Residue replacements in a nanobody designed against a DNA polymerase beta domain

The target is a bacterial DNA polymerase beta domain protein region: MSVETRRLIAAITPILQRNRVVSAALFGSVARGEARPDSDLDLLVEFAPDVDLLDAAGLKLELEERLGRPVDLVSRRSLKPRLAPNILADCVPIL

The starting nanobody, numbered sequentially along its chain, is: EVQLVESGGGLVQAGGSLRLSCVASGITIGDHVMAWYRQPPGNERDWVATIFDEVIDYADSVKGRFTVSRDNAKNTLYLQMNSLEPEDTATYYCWDNENQIWGQGTLVTVSS

Co-folded model of the target and the binder:
């Protein structure tokens, strides 16, 4: 795992904690070490049960503001069984 | 084998200070995202602080009172806890994010 990825994880952890994220992981090109600095950041997240779509949208915007790059949030609860193995194979845990 | 061993816990009066240590083996502590968590009696484990390189962040409840640091020569992570309150009573755990490994914990009791 690169120094830049470790800095990224440390920078977003408080944002995830403040927004009631129960677990989180990086996946996709950043997790595989294949990303450019401006690549989308793909996060697999599990929210507390009372988090709604507005709360999730707020988290996305806060992360994008903090990082200056696009962030795609994928909810673990919404993850389709067919797609789960590929996404989970790449995961680098944050929480 | 990666191991994290916390120490420095004990009984302290409110307003007091303690310094916790987490000695690591099997990793170079400065190369990993490290964190402190705490588990109050009868409650879930709460995040306290995260450190990697110059990126350091704290839970709102401890900002201004707690400071995380590390000594790479000793391969040790520290948590300096000042202005302790009874609500800080918990078992404190060191966490290595990359390996997803906890230490055994060290108990801090803050009496009023």
């Amino acid at each position: 795992m690169s120094v830049e990825t470790r800095r990224l994880i440390a920078a977003i952890t408080p944002i995830l904690q403040r927004n009631r994220v129960v677990s989180a992981a990086l996946f996709g090109s950043v997790a595989r070490g294949e990303a450019r600095p401006d690549s989308d950041l793909d996060l697999l997240v599990e929210f507390a049960p009372d988090v709604d779509l507005l709360d999730a949208a707020g988290l996305k915007l806060e992360l994008e503001e903090r990082l200056g790059r696009p962030v795609d949030l994928v909810s673990r609860r919404s993850l389709k069984p067919r797609l789960a193995p590929n996404i989970l194979a790449d995961c680098v845990p944050i929480l | 084998e990666v191991q994290l061993v916390e120490s420095g816990g004990g009984l302290v009066q409110a307003g007091g200070s303690l310094r916790l240590s987490c000695v690591a083996s099997g990793i170079t502590i400065g190369d990993h995202v490290m964190a402190w968590y705490r588990q109050p009696p009868g409650n879930e484990r709460d995040w306290v602080a995260t450190i990697f390189d110059e990126v350091i962040d704290y839970a709102d409840s401890v900002k201004g009172r707690f400071t995380v640091s590390r000594d790479n020569a000793k391969n040790t992570l520290y948590l300096q806890m000042n202005s302790l309150e009874p609500e800080d009573t918990a078992t404190y755990y060191c966490w290595d994010n990359e390996n997803q490994i906890w230490g055994q914990g060290t108990l801090v009791t803050v009496s009023s």

Every structure and outcome here comes from computational prediction, and none has been measured.

What does p.Phe52Gln do to the nanobody's CDR2, where Phe52 rests against Val3, Arg6 and Arg7 of a target helix?

Result: The calculation strongly disfavors this variant and finds no reliable binding arrangement. Polar, flexible glutamine probably cannot replace the flat face that the ring offers to valine and the arginine stems.

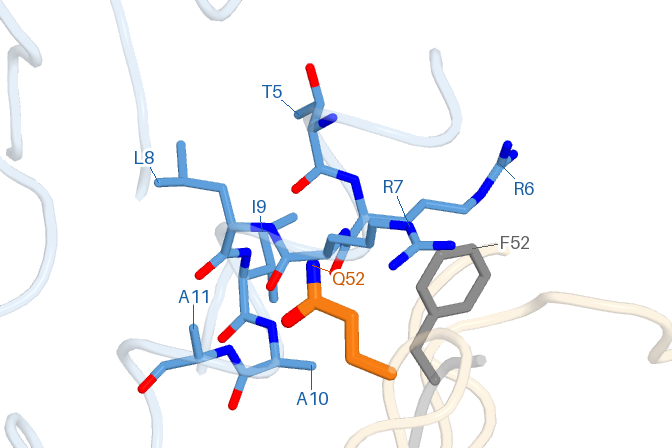
The p.Phe52Gln variant is overlaid on the parent pose near target Arg6, Arg7 and Ala10, with the old side chain gray, the new one orange and target residues blue. Throughout, dashed lines are the polar contacts of just the one model drawn; the discussion ignores those that don't recur across predictions.

How does p.Asp31Arg fare in CDR1, where the nanobody's Asp31 makes a backbone hydrogen bond to target Arg6?

Result: It underperforms badly in silico, with no convincing placement on the target. A positive charge may be unwelcome so near the target's Arg6 and Arg7.

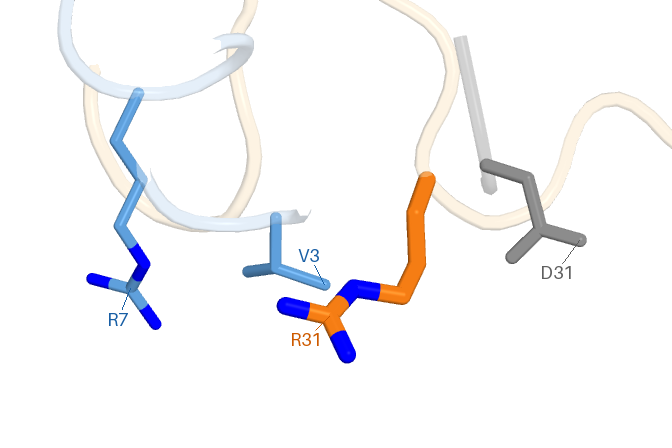
An overlay on the parent pose shows p.Asp31Arg with target Val3 and Arg7.

Glu54 in CDR2 forms a salt bridge with target Arg7. What follows from p.Glu54Pro?

Result: The modelled interaction gets much weaker, and the pose becomes uncertain. Proline removes the charge and restricts the loop backbone, and either could be responsible.

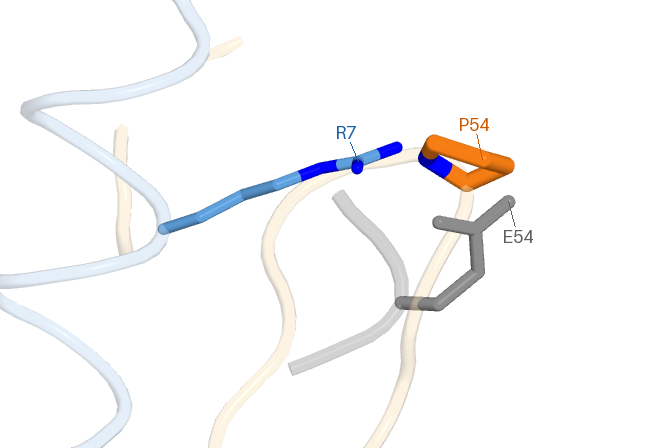
The p.Glu54Pro replacement appears with target Arg7.

Asn97 in CDR3 hydrogen-bonds to the backbone of target Pro93 and lies against Ile94, both in a loop. What is the effect of p.Asn97Ala?

Result: This variant is heavily disfavored and has no dependable pose. Alanine's side chain cannot hydrogen-bond, so CDR3 probably loses an anchor on that loop.

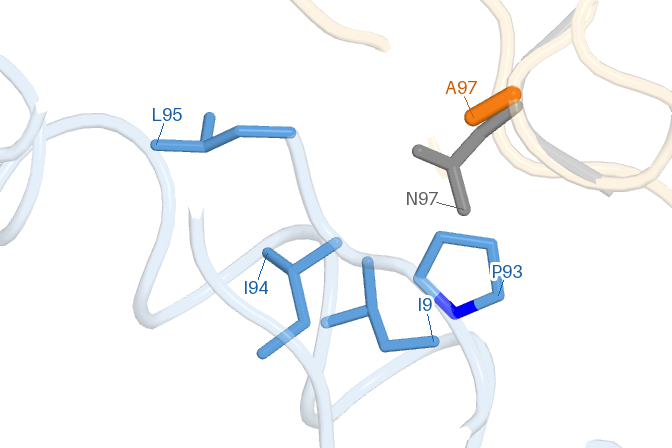
Set on the parent pose, p.Asn97Ala is shown with target Ile9, Pro93, Ile94 and Leu95.

What happens when p.Asp31Glu, p.Asp57Trp and p.Asn97Leu are combined? In the parent sequence, Asp31 bonds to target Arg6, Asp57 in CDR2 touches Pro14, and Asn97 meets Pro93 and Ile94.

Result: The trio underperforms by a wide margin in silico, leaving no trustworthy complex. Leucine, like alanine, lacks the amide of Asn97, but the other replacements could matter just as much.

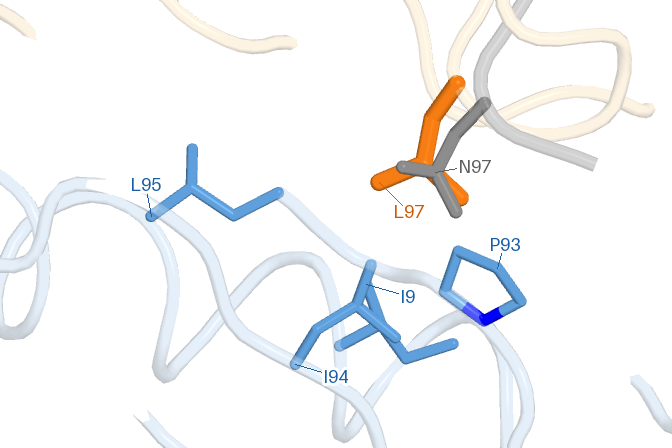
The p.Asn97Leu replacement is drawn with target Ile9, Pro93, Ile94 and Leu95.

His32 in CDR1 only grazes target Arg6, Val55 in CDR2 lies on Arg7, Ala10 and Ala11, and Glu98 in CDR3 touches Met1 and forms a salt bridge with Arg6. How do p.His32Asp, p.Val55Asp and p.Glu98Asp perform together?

Result: The modelled interaction weakens sharply, and no clear pose emerges. Adding acids near a basic surface is evidently not enough, though the cost cannot be traced to one replacement.

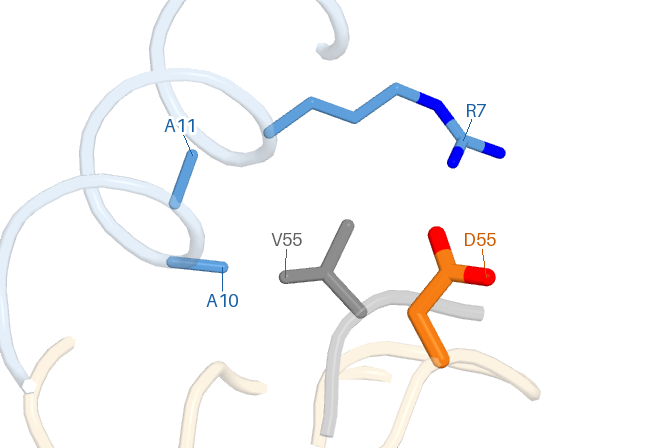
This view shows p.Val55Asp with target Arg7, Ala10 and Ala11.

What does p.Val55Glu do alone, replacing the valine that covers target Arg7, Ala10 and Ala11?

Result: The calculation favors this variant, and it becomes the parent sequence. Glu55 has no lasting contact with the target. Elsewhere, the nanobody's Phe52 reaches Ala10, Asn97 gains a hydrogen bond to the Ile94 backbone, and framework Trp47 loses touch with Thr13. The benefit may come from a small shift in seating or from general charge attraction, but the contacts do not settle it.

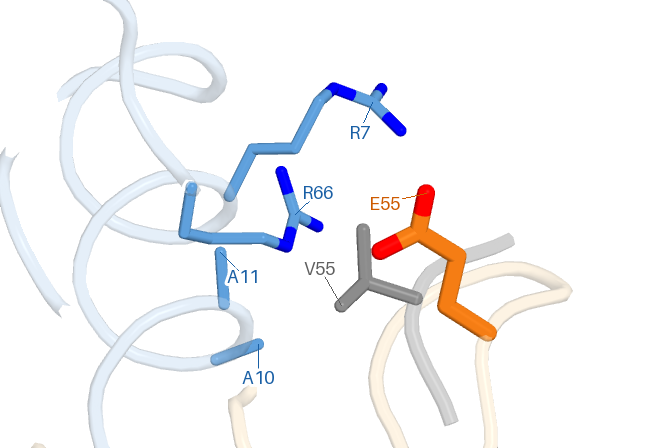
The p.Val55Glu replacement is shown among target Arg7, Ala10, Ala11 and Arg66.

Phe52 now lies against target Val3, Arg6, Arg7 and Ala10. What comes of p.Phe52Trp?

Result: The variant falls far behind its parent in silico and cannot be placed with confidence. Since glutamine also fares poorly, the site seems to need both a hydrophobic ring and the particular size of phenylalanine.

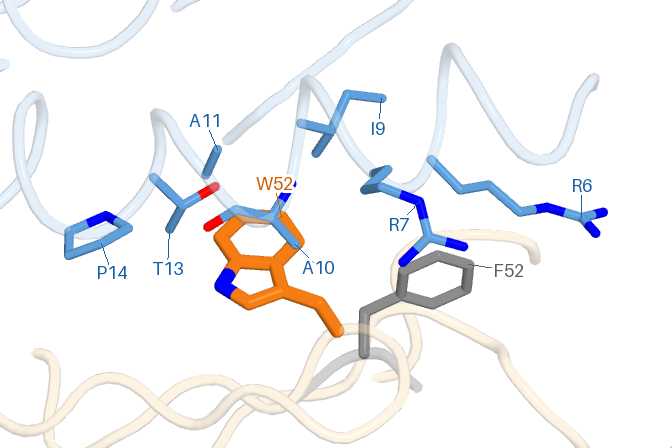
Superimposed on the parent pose, p.Phe52Trp appears with target residues including Arg6, Arg7 and Ala10.

How does p.Asp57Leu affect the position that touches target Pro14?

Result: It is strongly disfavored by the calculation, which gives no reliable pose. Leucine would seem a natural partner for proline, so that contact does not explain the loss. The acid may matter for overall charge or for the shape of CDR2.

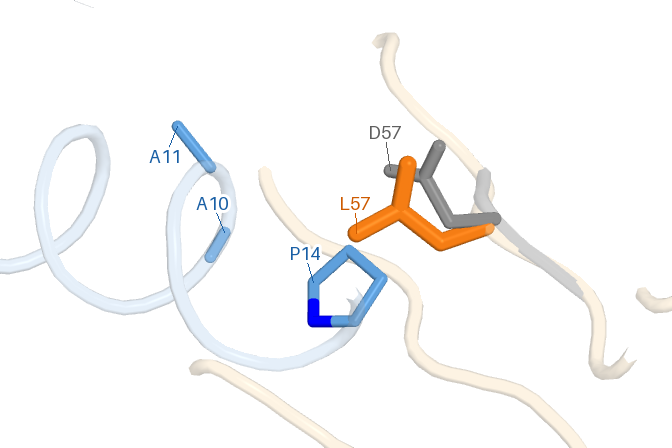
The p.Asp57Leu variant is laid over the parent pose beside target Ala10, Ala11 and Pro14.

Asp31 bonds to target Arg6, Asp53 in CDR2 forms a salt bridge with Arg7, and Asp57 touches Pro14. What do p.Asp31Ile, p.Asp53Ala and p.Asp57Pro do together?

Result: The modelled interaction is far weaker, with no settled arrangement. Stripping several acids from a surface that faces arginines is a plausible cause, although proline could also distort CDR2.

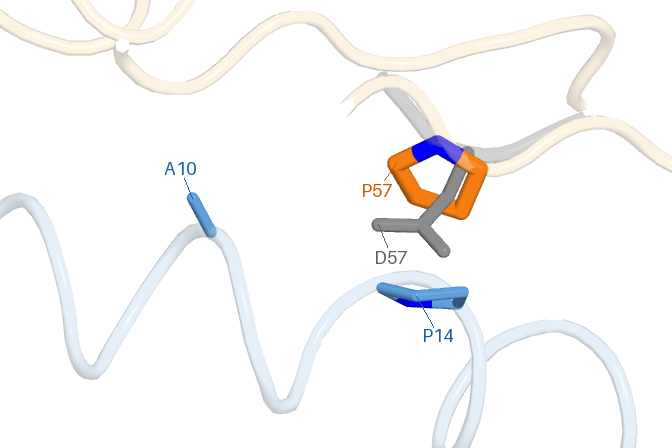
Placed on the parent pose, p.Asp57Pro is shown with target Ala10 and Pro14.

Val33 in CDR1 nestles against target Arg6, Ile9 and Ala10. What is the outcome of p.Val33Asp?

Result: This variant underperforms severely in silico and yields no credible complex. Despite the nearby arginine, the spot is largely nonpolar, and burying a carboxylate there is probably costly.

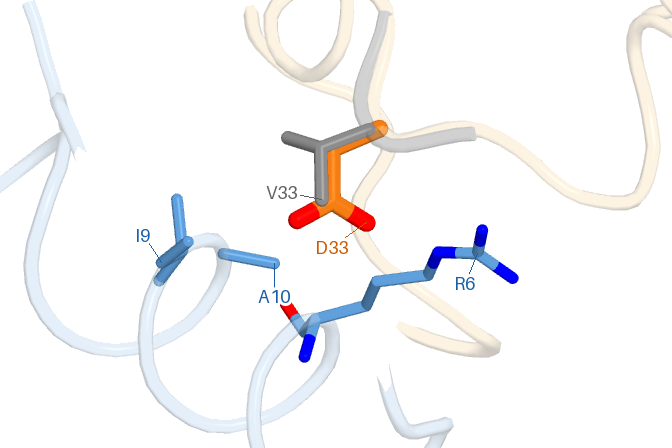
An overlay on the parent pose shows p.Val33Asp with target Arg6, Ile9 and Ala10.

How does the combination of p.Asp53Glu, p.Glu55Ile and p.Asn99Asp fare? Asp53 pairs with target Arg7, while neither Glu55 nor Asn99 in CDR3 keeps a consistent contact.

Result: The modelled interaction gets stronger, and all three replacements enter the parent sequence. Glu53 keeps the salt bridge and also lies along Arg7, Ile55 rests on Arg7 and Ala10, and Asp99 makes no regular contact. The nanobody's Glu54 recovers its salt bridge with Arg7, while Phe52 leaves Ala10. Fuller coverage of Arg7 with net charge preserved may explain the gain, but no replacement can be credited alone.

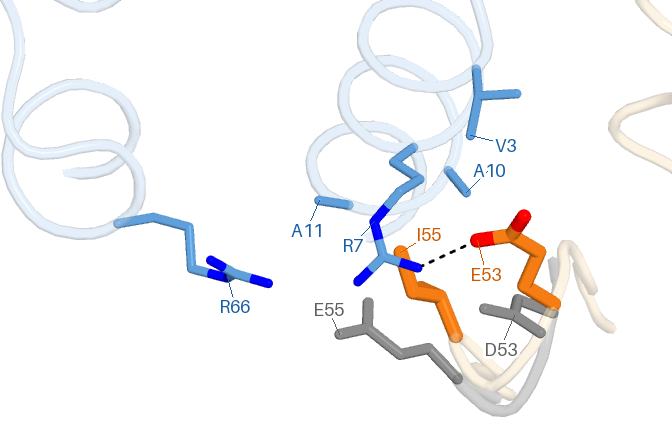
The p.Asp53Glu and p.Glu55Ile replacements appear with target Val3, Arg7, Ala10, Ala11 and Arg66.

What does p.Val33Ser do at the site bordered by target Arg6, Ile9 and Ala10?

Result: The calculation disfavors it heavily, and the pose is unresolved. Serine is uncharged, so charge is unlikely to be the whole problem with aspartate. Both probably lack the nonpolar bulk that valine supplies.

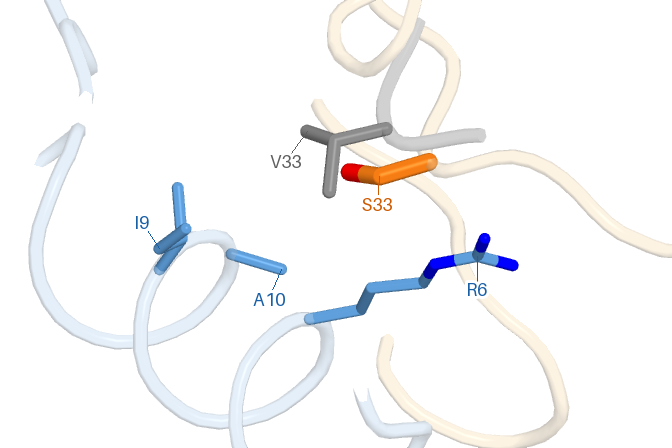
This close-up shows p.Val33Ser with target Arg6, Ile9 and Ala10.

Asp31 bonds to target Arg6, Phe52 covers Val3, Arg6 and Arg7, and Asp57 touches Pro14. What follows from p.Asp31Leu, p.Phe52Trp and p.Asp57Glu together?

Result: The variant greatly underperforms in silico, without a dependable pose. Tryptophan at 52 is damaging by itself and could account for this, so little is learned about the other replacements.

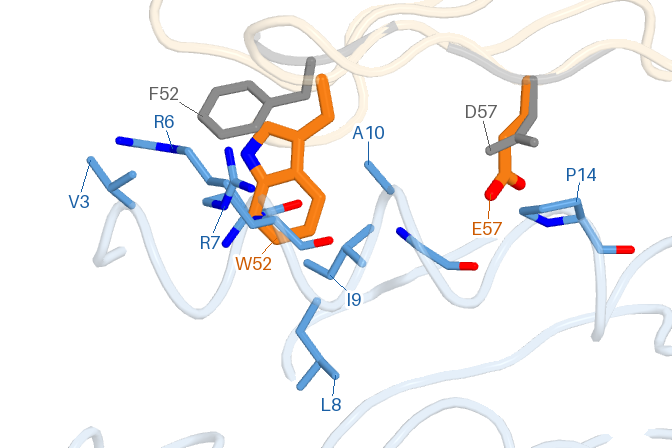
On the parent pose, p.Phe52Trp and p.Asp57Glu are drawn with target residues including Val3, Arg6, Arg7 and Pro14.

What happens with p.Glu54Asp, p.Asp57Glu and p.Glu98Asp, which alter length while keeping charge? Glu54 pairs with target Arg7, Asp57 touches Pro14, and Glu98 touches Met1 and pairs with Arg6.

Result: This set outperforms the parent sequence in silico and takes its place. Asp54 retains the salt bridge with Arg7, and Glu57 stays on Pro14. Asp98 gives up Met1 but lies against Arg6 while keeping that salt bridge, and the nanobody's Trp47 regains Thr13. The new lengths may seat the nanobody more snugly, though their separate contributions are unknown.

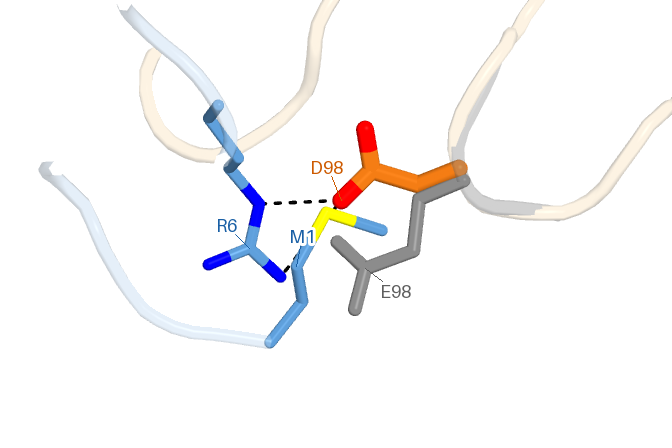
The p.Glu98Asp replacement is shown with target Met1 and Arg6.

How does p.Asp31Trp change the position that makes a backbone hydrogen bond to target Arg6?

Result: The modelled interaction gets much weaker, although Trp31 keeps that bond. The nanobody's Glu53 no longer lies along Arg7, and Asn97 trades its hydrogen bond to Ile94 for simple packing. A backbone bond therefore does not make a side chain expendable. With arginine also faring poorly here, the small size or negative charge of aspartate probably matters.

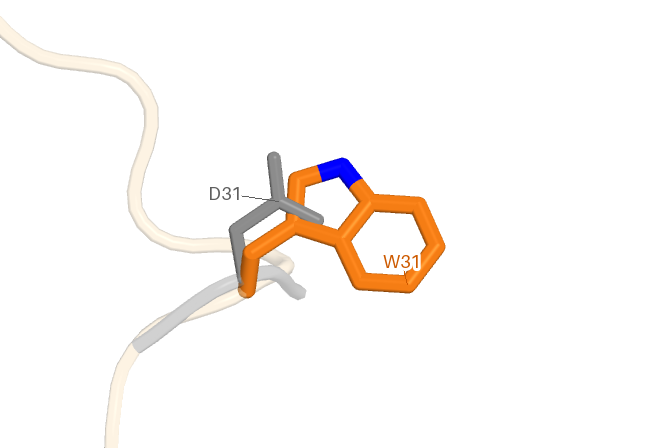
The p.Asp31Trp replacement is shown with no target residue near enough to be drawn.

With its CDR2 neighbors changed, Phe52 still rests on target Val3, Arg6 and Arg7. What does p.Phe52Trp do in this setting?

Result: Again the calculation strongly disfavors it and finds no reliable pose. The larger ring apparently fits no better among the new neighbors.

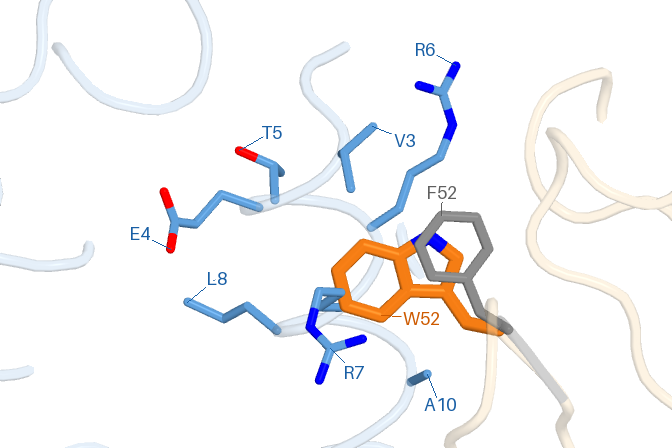
Overlaid on the parent pose, p.Phe52Trp appears with target residues including Val3, Arg6, Arg7 and Ala10.

What comes of joining p.Phe52Trp with p.Ile55Val and p.Glu57Asp? Phe52 contacts target Val3, Arg6 and Arg7, Ile55 covers Arg7, Ala10 and Ala11, and Glu57 touches Pro14.

Result: The variant underperforms by a large margin in silico, and its placement is uncertain. Restoring the smaller starting residues at 55 and 57 does not compensate for tryptophan, which remains the likeliest cause.

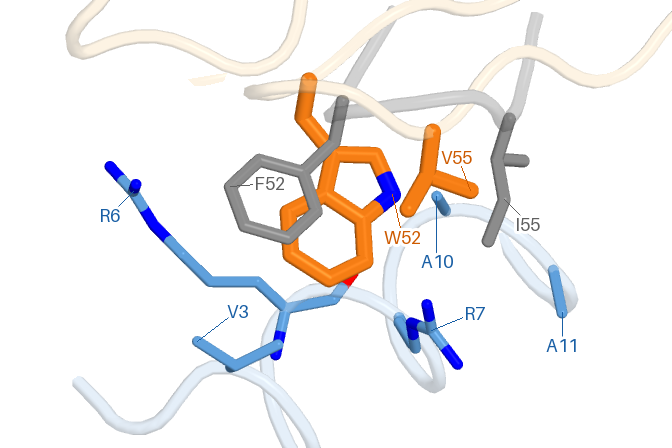
The p.Phe52Trp and p.Ile55Val replacements are drawn with target Val3, Arg6, Arg7, Ala10 and Ala11.

The best design overall carries p.Asp53Glu, p.Glu54Asp, p.Val55Ile, p.Asp57Glu, p.Glu98Asp and p.Asn99Asp relative to the start. It far outperforms the starting nanobody in silico, and its interface is predicted with confidence.

Its sequence is: EVQLVESGGGLVQAGGSLRLSCVASGITIGDHVMAWYRQPPGNERDWVATIFEDIIEYADSVKGRFTVSRDNAKNTLYLQMNSLEPEDTATYYCWDNDDQIWGQGTLVTVSS

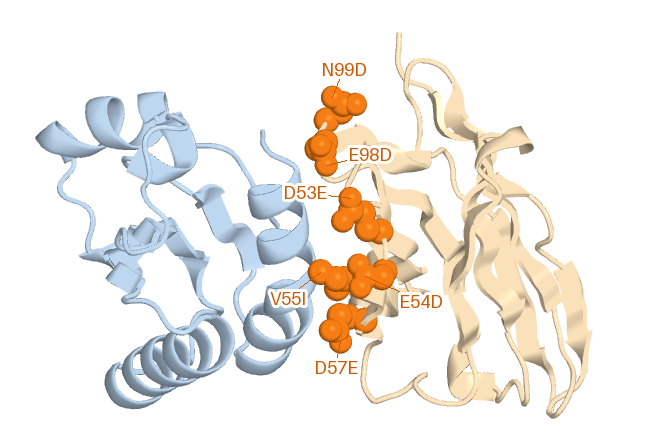
The whole final complex has the target in pale blue, the nanobody in pale orange and the side chains that differ from the start as orange spheres.

The predictions favor a binder that covers the nonpolar face of the target helix and surrounds Arg6 and Arg7 with acids. The nanobody's Phe52 sits on Val3 and both arginines, and hydrophobic Val33 meets Arg6 and Ile9. Glu53 and Asp54 pair with Arg7, Asp98 pairs with Arg6, and Asp31 is preferred over every alternative tried. Position 55 is more accommodating, since both isoleucine and glutamate appear in favored variants.

Farther along the helix, the predictions favor an acid at nanobody position 57 beside target Pro14. Thr50 rests on Ala10, framework Trp47 covers Thr13, Pro14 and Gln17, and Tyr37 hydrogen-bonds to Gln17, though none of these three nanobody residues is varied. At the target's loop, Asn97 supplies a hydrogen bond to the Ile94 backbone while Gln100 touches Pro93.

The calculations argue against glutamine or tryptophan at nanobody position 52, polar residues at 33, large side chains at 31, proline at 54, leucine at 57 and loss of the amide at 97. They favor keeping Phe52, Val33 and the surrounding negative charge while adjusting the lengths of the acidic side chains in CDR2 and CDR3.